Scientist: What is the target, and where does the minibinder sit?

Colleague: It is a bacterial thioredoxin. The modelled site covers the active-site region, neighbouring hydrophobic loops and part of the N-terminal helix.

Scientist: Here is the target: MRLLMIAAMLLLTTTAMAEIPSATDAVISQALTSGKPTVIDLGARTCIPCKKMAPILEGLSREYRSKASVLFIDVHEDKAAASKFRVQMIPTQIFFNGQGKEVKRHVGFMDRTDIVKELKAAGLK

And the starting binder: DLLFFIVFIIFARMRREILREIERLDREIERLGPKYKNNYPLEEPKNPEVRRRRRRSERLIRIDERLEKILYYMEIAFRIYQIMWLLD

The two are predicted to dock like this:
Amino acid sequence: MRLLMIAAMLLLTTTAMAEIPSATDAVISQALTSGKPTVIDLGARTCIPCKKMAPILEGLSREYRSKASVLFIDVHEDKAAASKFRVQMIPTQIFFNGQGKEVKRHVGFMDRTDIVKELKAAGLK
Amino acid sequence: DLLFFIVFIIFARMRREILREIERLDREIERLGPKYKNNYPLEEPKNPEVRRRRRRSERLIRIDERLEKILYYMEIAFRIYQIMWLLD
């Protein structure tokens, strides 16, 4: 009886918050000097295509956490970020190679397959 | 308990209606300009119809995020209650 209750509790899916917190400058600097490829998604919590990106970024961050850096910047939390990265439209994905150099950027919604393709081009194994 | 599930269902229905309205507003904005498909300019839109719909969508998204957090913490609280019940 108690094992069935524990199993039922484990089968109840938690509504996990499927959002990566906004990266700080320290986290960004660490990612760009890590030797791994990095994707930075600039967006906002109230932007509909940005909300579609959130679960994709979270899943990629978990899947590739040792092989690539998957970061998110909230341009409303970090008001300098849009100017710093020269972004006028969100979401925007900026790809960096293992040497920390920008190799590609994409404006608009970008699905998982395309992000992985660009990460591989940037050095993902 | 039954009261917990009733409140949970009410909030879940509210989220469903809010998400439906957000999608309707998104489609209306896309009809007003193809440049808005999958894109969100950081500059305030000059077209008042786009601006109004964007502002309403932003408000609804904030409400949905609060509901999502409420439901998340209710689920955690219920799981803690179940664990405490088993230790009794």

Colleague: Every structure, gain, loss and tie we discuss is computed, not measured. Mutated residues belong to the binder, and the partners they touch belong to the target.

Scientist: The first candidate changes Tyr40 to Met, Glu58 to Ser and Glu75 to Tyr. Loop residue Tyr40 rests on target Cys47 and Ile90; the glutamates, in the second helix, meet Thr46 and Thr13 respectively. Does the modelled complex tighten or loosen?

Colleague: It loosens. Met40 and Tyr75 keep those partners, but Ser58 only grazes Thr46, so lost packing may contribute.

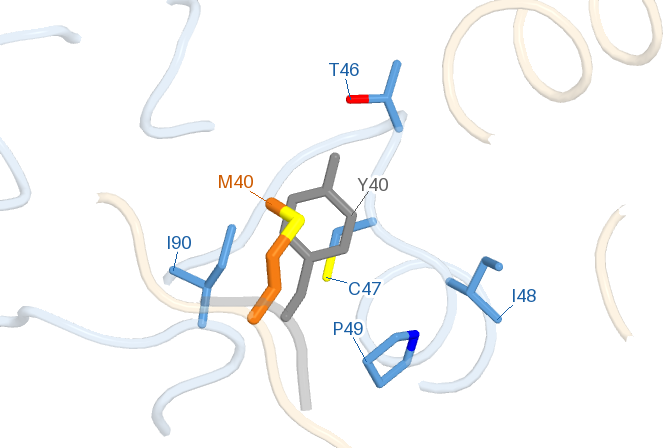
Tyr40 to Met near target Cys47 and Ile90, with the old side chain gray, the new orange and target residues blue. The close-ups each come from a single predicted structure, whose polar contacts are dashed; a bond that most other predictions lack is treated as absent in the text.

Scientist: Imagine Ser57 to Ile, Glu58 to Tyr and Glu75 to Ser. Ser57 brushes target Ile48, while the glutamates meet Thr46 and Thr13. How would affinity compare?

Colleague: Predicted affinity is lower. No reliable pose emerges, so contacts cannot explain why.

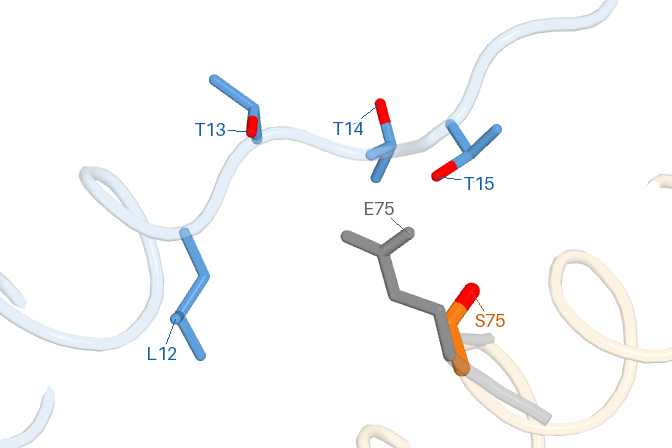
Glu75 to Ser near target Thr13, overlaid on the earlier pose.

Scientist: Suppose we introduce Arg24 to Glu, Arg59 to Glu and Glu65 to Asp. Neither arginine has a steady partner; Glu65 forms a salt bridge with target Lys51, near the like-charged Glu19. What happens to binding?

Colleague: It is predicted to improve, making this the working design. Asp65 keeps both neighbours and the new glutamates make no lasting contact, leaving the gain unexplained.

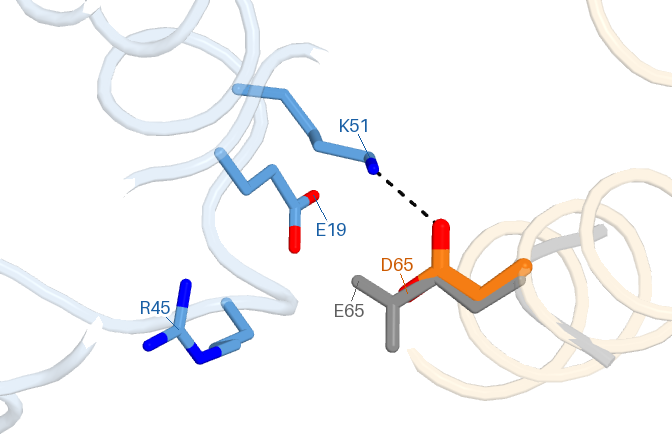
Glu65 to Asp near target Glu19, Arg45 and Lys51.

Scientist: I'm tempted to drop Tyr40 to Phe, Ile61 to Met and Gln82 to Lys. Tyr40 meets target Cys47 and Ile90, Ile61 lies against Thr46, Ile48 and Lys51, and Gln82 grazes Met9. Would I miss a better binder?

Colleague: No, predicted binding falls sharply. Phe40 keeps its contacts, Met61 adds Cys47, Lys82 has no steady partner, and binder Asp65 loses its salt bridge. Perhaps methionine fits poorly where branched isoleucine sits.

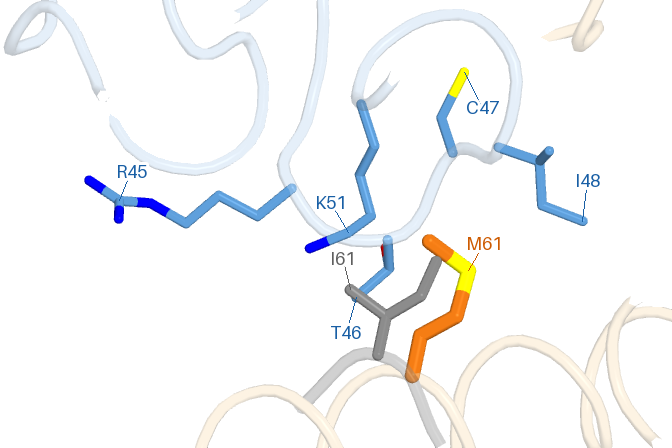
Ile61 to Met near target Thr46, Cys47, Ile48 and Lys51.

Scientist: Take Asn38 to Gln, Ile61 to Val and Glu75 to Gly. Asn38 lies against target Phe109, sharing a backbone hydrogen bond; Ile61 covers Thr46, Ile48 and Lys51; Glu75 now skims Thr13. Tighter or looser?

Colleague: Much looser in the model, with no dependable pose. Valine may underfill the site and glycine may destabilize the helix, but neither is tested alone.

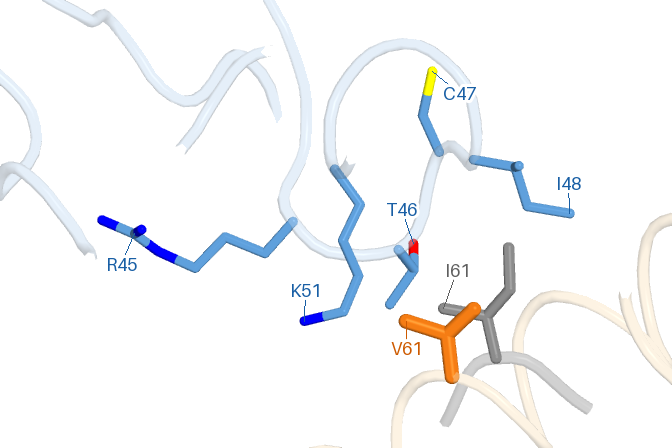
Ile61 to Val near target Thr46, Ile48 and Lys51.

Scientist: Picture Asn38 to Phe, Tyr40 to Met and Phe78 to Val. The first two hydrogen-bond to the target backbone at Phe109 and Ile90; Phe78 has no regular partner. How does affinity compare?

Colleague: Computed affinity is far lower, and the pose is uncertain. Possibly the altered loop no longer fits.

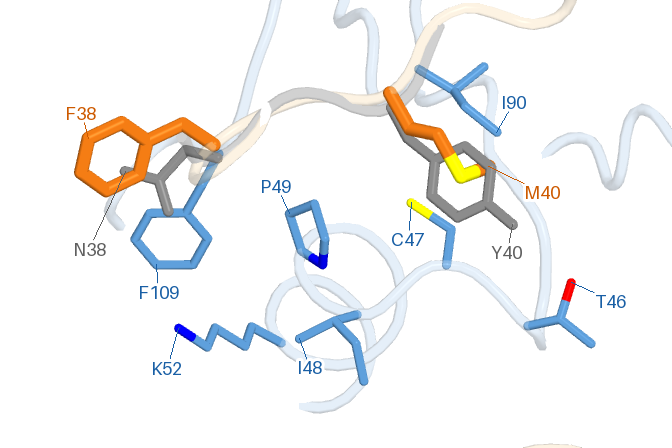
Tyr40 to Met and Asn38 to Phe near target Cys47, Ile90 and Phe109.

Scientist: Suppose we make Asn39 to Ala, Tyr40 to Trp and Glu68 to Lys. Asn39 touches target Met89, Tyr40 touches Cys47 and Ile90, and Glu68 nothing consistently. What happens?

Colleague: Predicted binding improves, and all three enter the working design. Ala39 retains Met89. Trp40 keeps the Ile90 backbone bond and covers Cys47, Ile48 and Pro49. Its broad ring plausibly suits this hydrophobic patch, although Lys68 approaches the like-charged target Lys51 and binder Tyr72 leaves Met17.

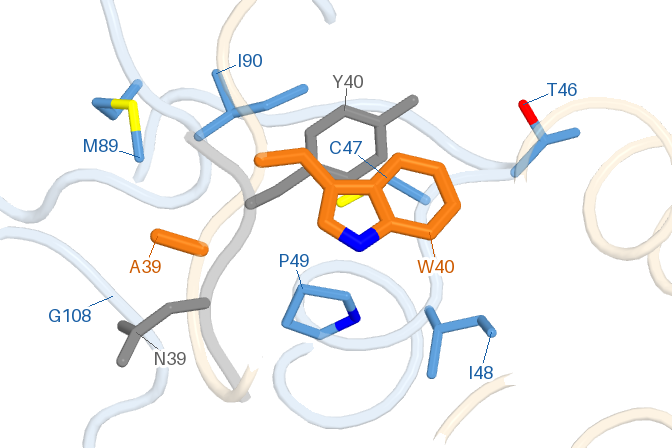
Tyr40 to Trp and Asn39 to Ala near target Cys47, Ile48, Pro49 and Met89.

Scientist: Would I miss an improvement by skipping Asn38 to Met, Glu58 to His and Tyr73 to Gln? Asn38 holds target Phe109, Glu58 meets Thr46, and Tyr73 lacks a steady partner.

Colleague: No, modelled binding declines. Those contacts persist, but binder Ile61 loses Ile48, which may be the cost.

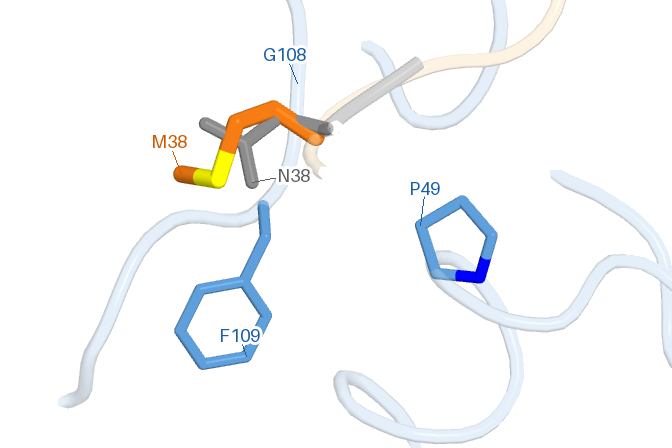
Asn38 to Met near target Gly108 and Phe109.

Scientist: Do Val50 to Leu, Ser57 to Ala and Trp85 to Glu tighten or loosen the complex? Only Ser57 has a steady contact, with target Ile48.

Colleague: They tighten it in the model, so this becomes the working design. Ala57 still meets Ile48, and the others remain uninvolved. Alanine favors helices and suits a nonpolar neighbour, though the credit may be shared.

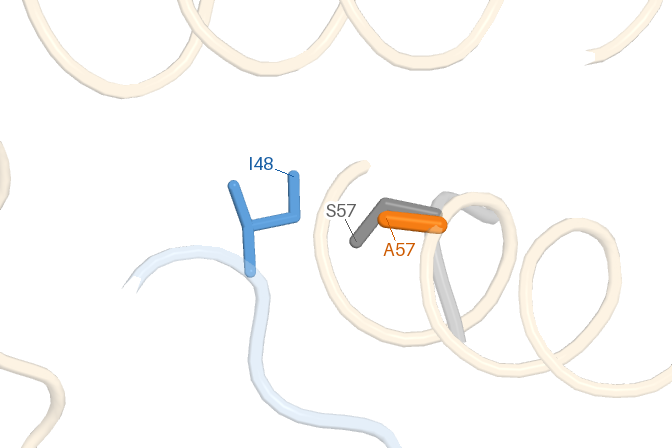
Ser57 to Ala beside target Ile48.

Scientist: Imagine Ala39 to Pro, Lys68 to Glu and Glu85 to Trp. Ala39 touches target Met89, Lys68 is near Lys51, and Glu85 is unengaged. How would affinity compare?

Colleague: It is predicted to be lower. Pro39 adds Val107, Trp85 reaches Arg2, and Glu68 has no steady partner. The pose shifts, with binder Lys37 replacing Asn38 in the Phe109 backbone bond. Proline's rigidity may be rearranging the loop.

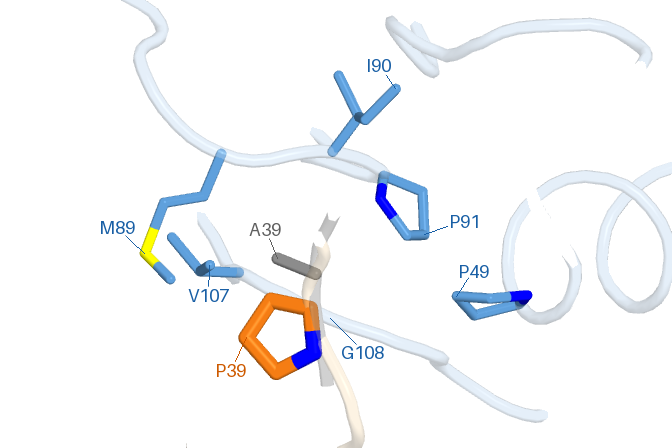
Ala39 to Pro near target Met89 and Val107.

Scientist: Suppose we introduce Ile29 to Met, Ala39 to Ile and Lys69 to Leu. Ile29 skims target Ile48, Ala39 meets Met89, and Lys69 now has no stable contact. What then?

Colleague: Little change is predicted, so the working design stays. Met29 and Leu69 gain nothing. Ile39 adds Val107 and Gly108, and binder Trp40 adds Thr46, without evident benefit.

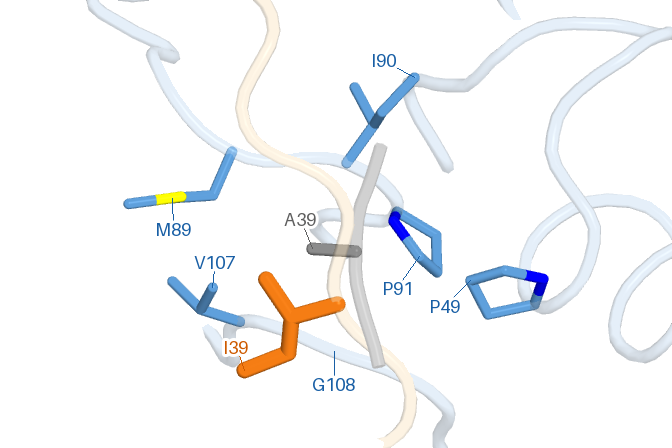
Ala39 to Ile near target Met89, Val107 and Gly108.

Scientist: I'm tempted to omit Ala39 to Val, Asp65 to Glu and Lys68 to Glu. Ala39 touches target Met89, Asp65 pairs with Lys51, and Lys68 sits near that same lysine. Would I miss a better binder?

Colleague: No, expected binding is about the same, and nothing carries forward. Val39 adds Gly108 and Glu68 reaches Met17, while Glu65 lacks the salt bridge. The effects may cancel, or each may be small.

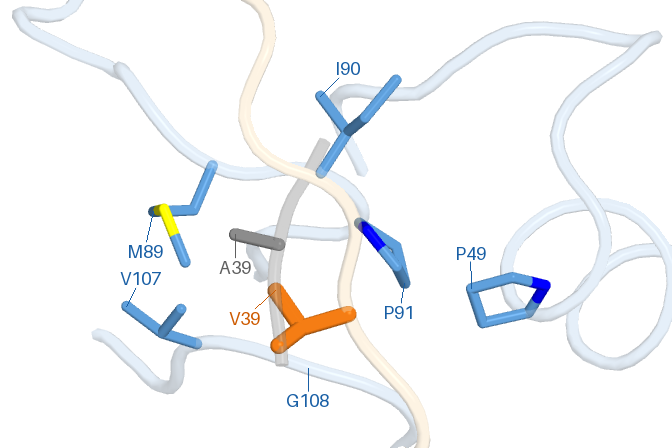
Ala39 to Val near target Met89 and Gly108.

Scientist: Consider Glu17 to Arg, Trp40 to Tyr and Asp65 to Arg. Glu17 is unengaged, Trp40 covers target Cys47, Ile48 and Pro49, and Asp65 pairs with Lys51. Tighter or looser?

Colleague: Neither in the model, so the working design stands. Arg17 stays unengaged and Tyr40 lacks the Ile48 contact. Arg65 pairs with Glu19 while lying against the like-charged Arg45, and binder Lys68 no longer neighbours Lys51. Better charge pairing might offset the smaller ring.

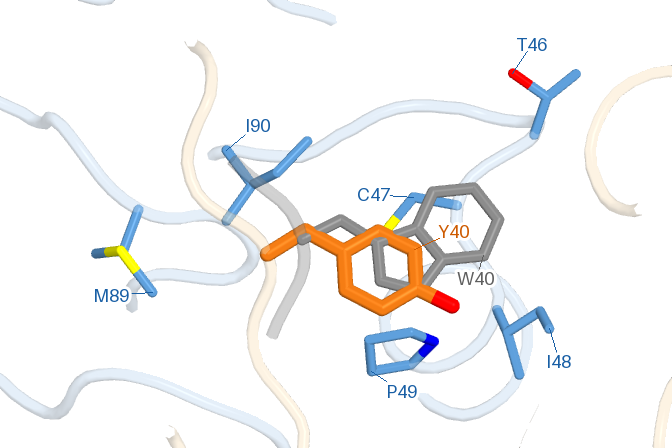
Trp40 to Tyr near target Cys47, Ile48 and Pro49.

Scientist: Picture Ile22 to Met, Asp26 to Val and Ile76 to Trp. From the first helix, Ile22 and Asp26 press on target Ile48, and Asp26 also pairs with Lys52. Ile76 meets Leu12. How does affinity compare?

Colleague: Computed affinity is lower. The pose shifts, Met22 and Trp76 disengage, and Val26 keeps only Ile48. These losses probably outweigh a new salt bridge from binder Glu85 to Arg2.

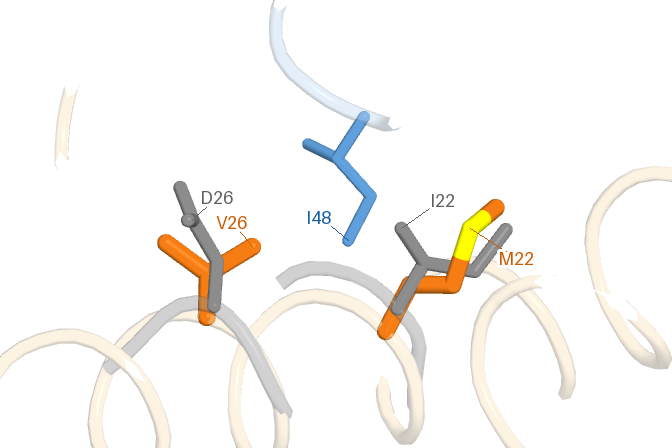
Asp26 to Val and Ile22 to Met near target Ile48, with the old binder overlaid on the new pose.

Scientist: Suppose we make Ala39 to Ser, Ala57 to Val and Arg62 to Asn. They currently touch target Met89, Ile48 and Thr46, respectively. What happens?

Colleague: Binding is expected to weaken. Ser39 and Asn62 make only glancing contacts. Val57 keeps Ile48 but binder Ile61 loses it, perhaps through crowding.

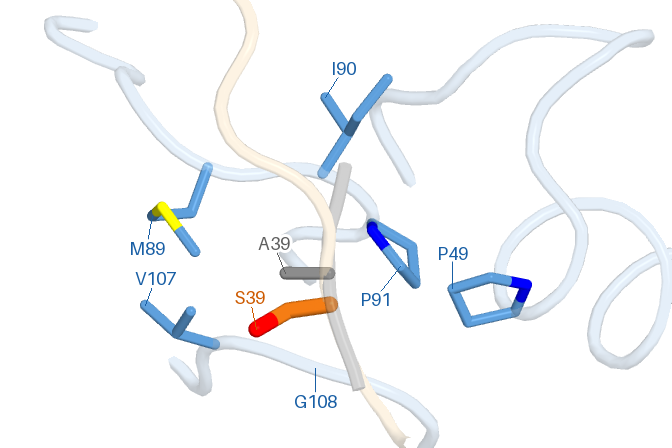
Ala39 to Ser near target Met89, Pro91 and Val107.

Scientist: Would dropping Ile22 to Met, Asn38 to Ser and Ile80 to Leu cost me a better binder? Ile22 meets target Ile48, Asn38 holds Phe109, and Ile80 has no steady partner.

Colleague: No, predicted binding declines. In a shifted pose, Ser38 keeps Phe109 and adds Gly108, Leu80 brushes Leu10, and binder Ile61 adds Cys47. Met22 scarcely reaches Ile48; both candidates carrying it lose packing there, suggesting isoleucine fits better.

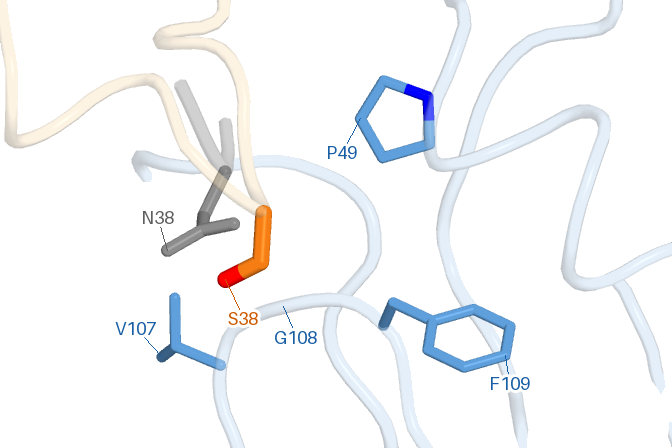
Asn38 to Ser near target Gly108 and Phe109.

Scientist: Which design comes out best overall?

Colleague: The one combining Arg24 to Glu, Asn39 to Ala, Tyr40 to Trp, Val50 to Leu, Ser57 to Ala, Arg59 to Glu, Glu65 to Asp, Glu68 to Lys and Trp85 to Glu. Its predicted binding is far better than the starting binder's, with a confidently modelled interface.

Its sequence is: DLLFFIVFIIFARMRREILREIEELDREIERLGPKYKNAWPLEEPKNPELRRRRRRAEELIRIDDRLKKILYYMEIAFRIYQIMELLD

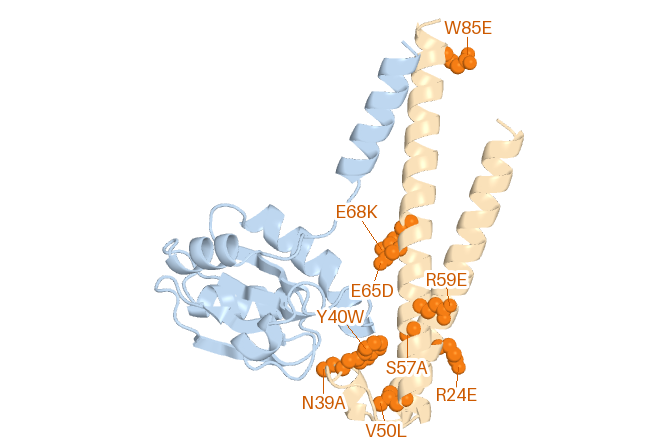
The final complex, with the target pale blue, the binder pale orange and mutated side chains as orange spheres.

Scientist: So what does this target want from a binder?

Colleague: The predictions favor a loop whose Asn38, Trp40 and Leu42 hydrogen-bond to the target backbone at Phe109, Ile90 and Gln88. They favor tryptophan or perhaps tyrosine at binder position 40, and alanine at 39, where valine and isoleucine also seem tolerated.

On the helices, they favor nonpolar Ile22, Ala57 and Ile61 around target Ile48, long Glu58 and Arg62 against target Thr46, and acidic Asp26 facing target Lys52. The charge at binder position 65 looks negotiable.

They argue against methionine at 22 or 40, proline or serine at 39, and replacing Asn38, Glu58 or Ile61. Since the mutations come in groups, each single-position preference remains an inference.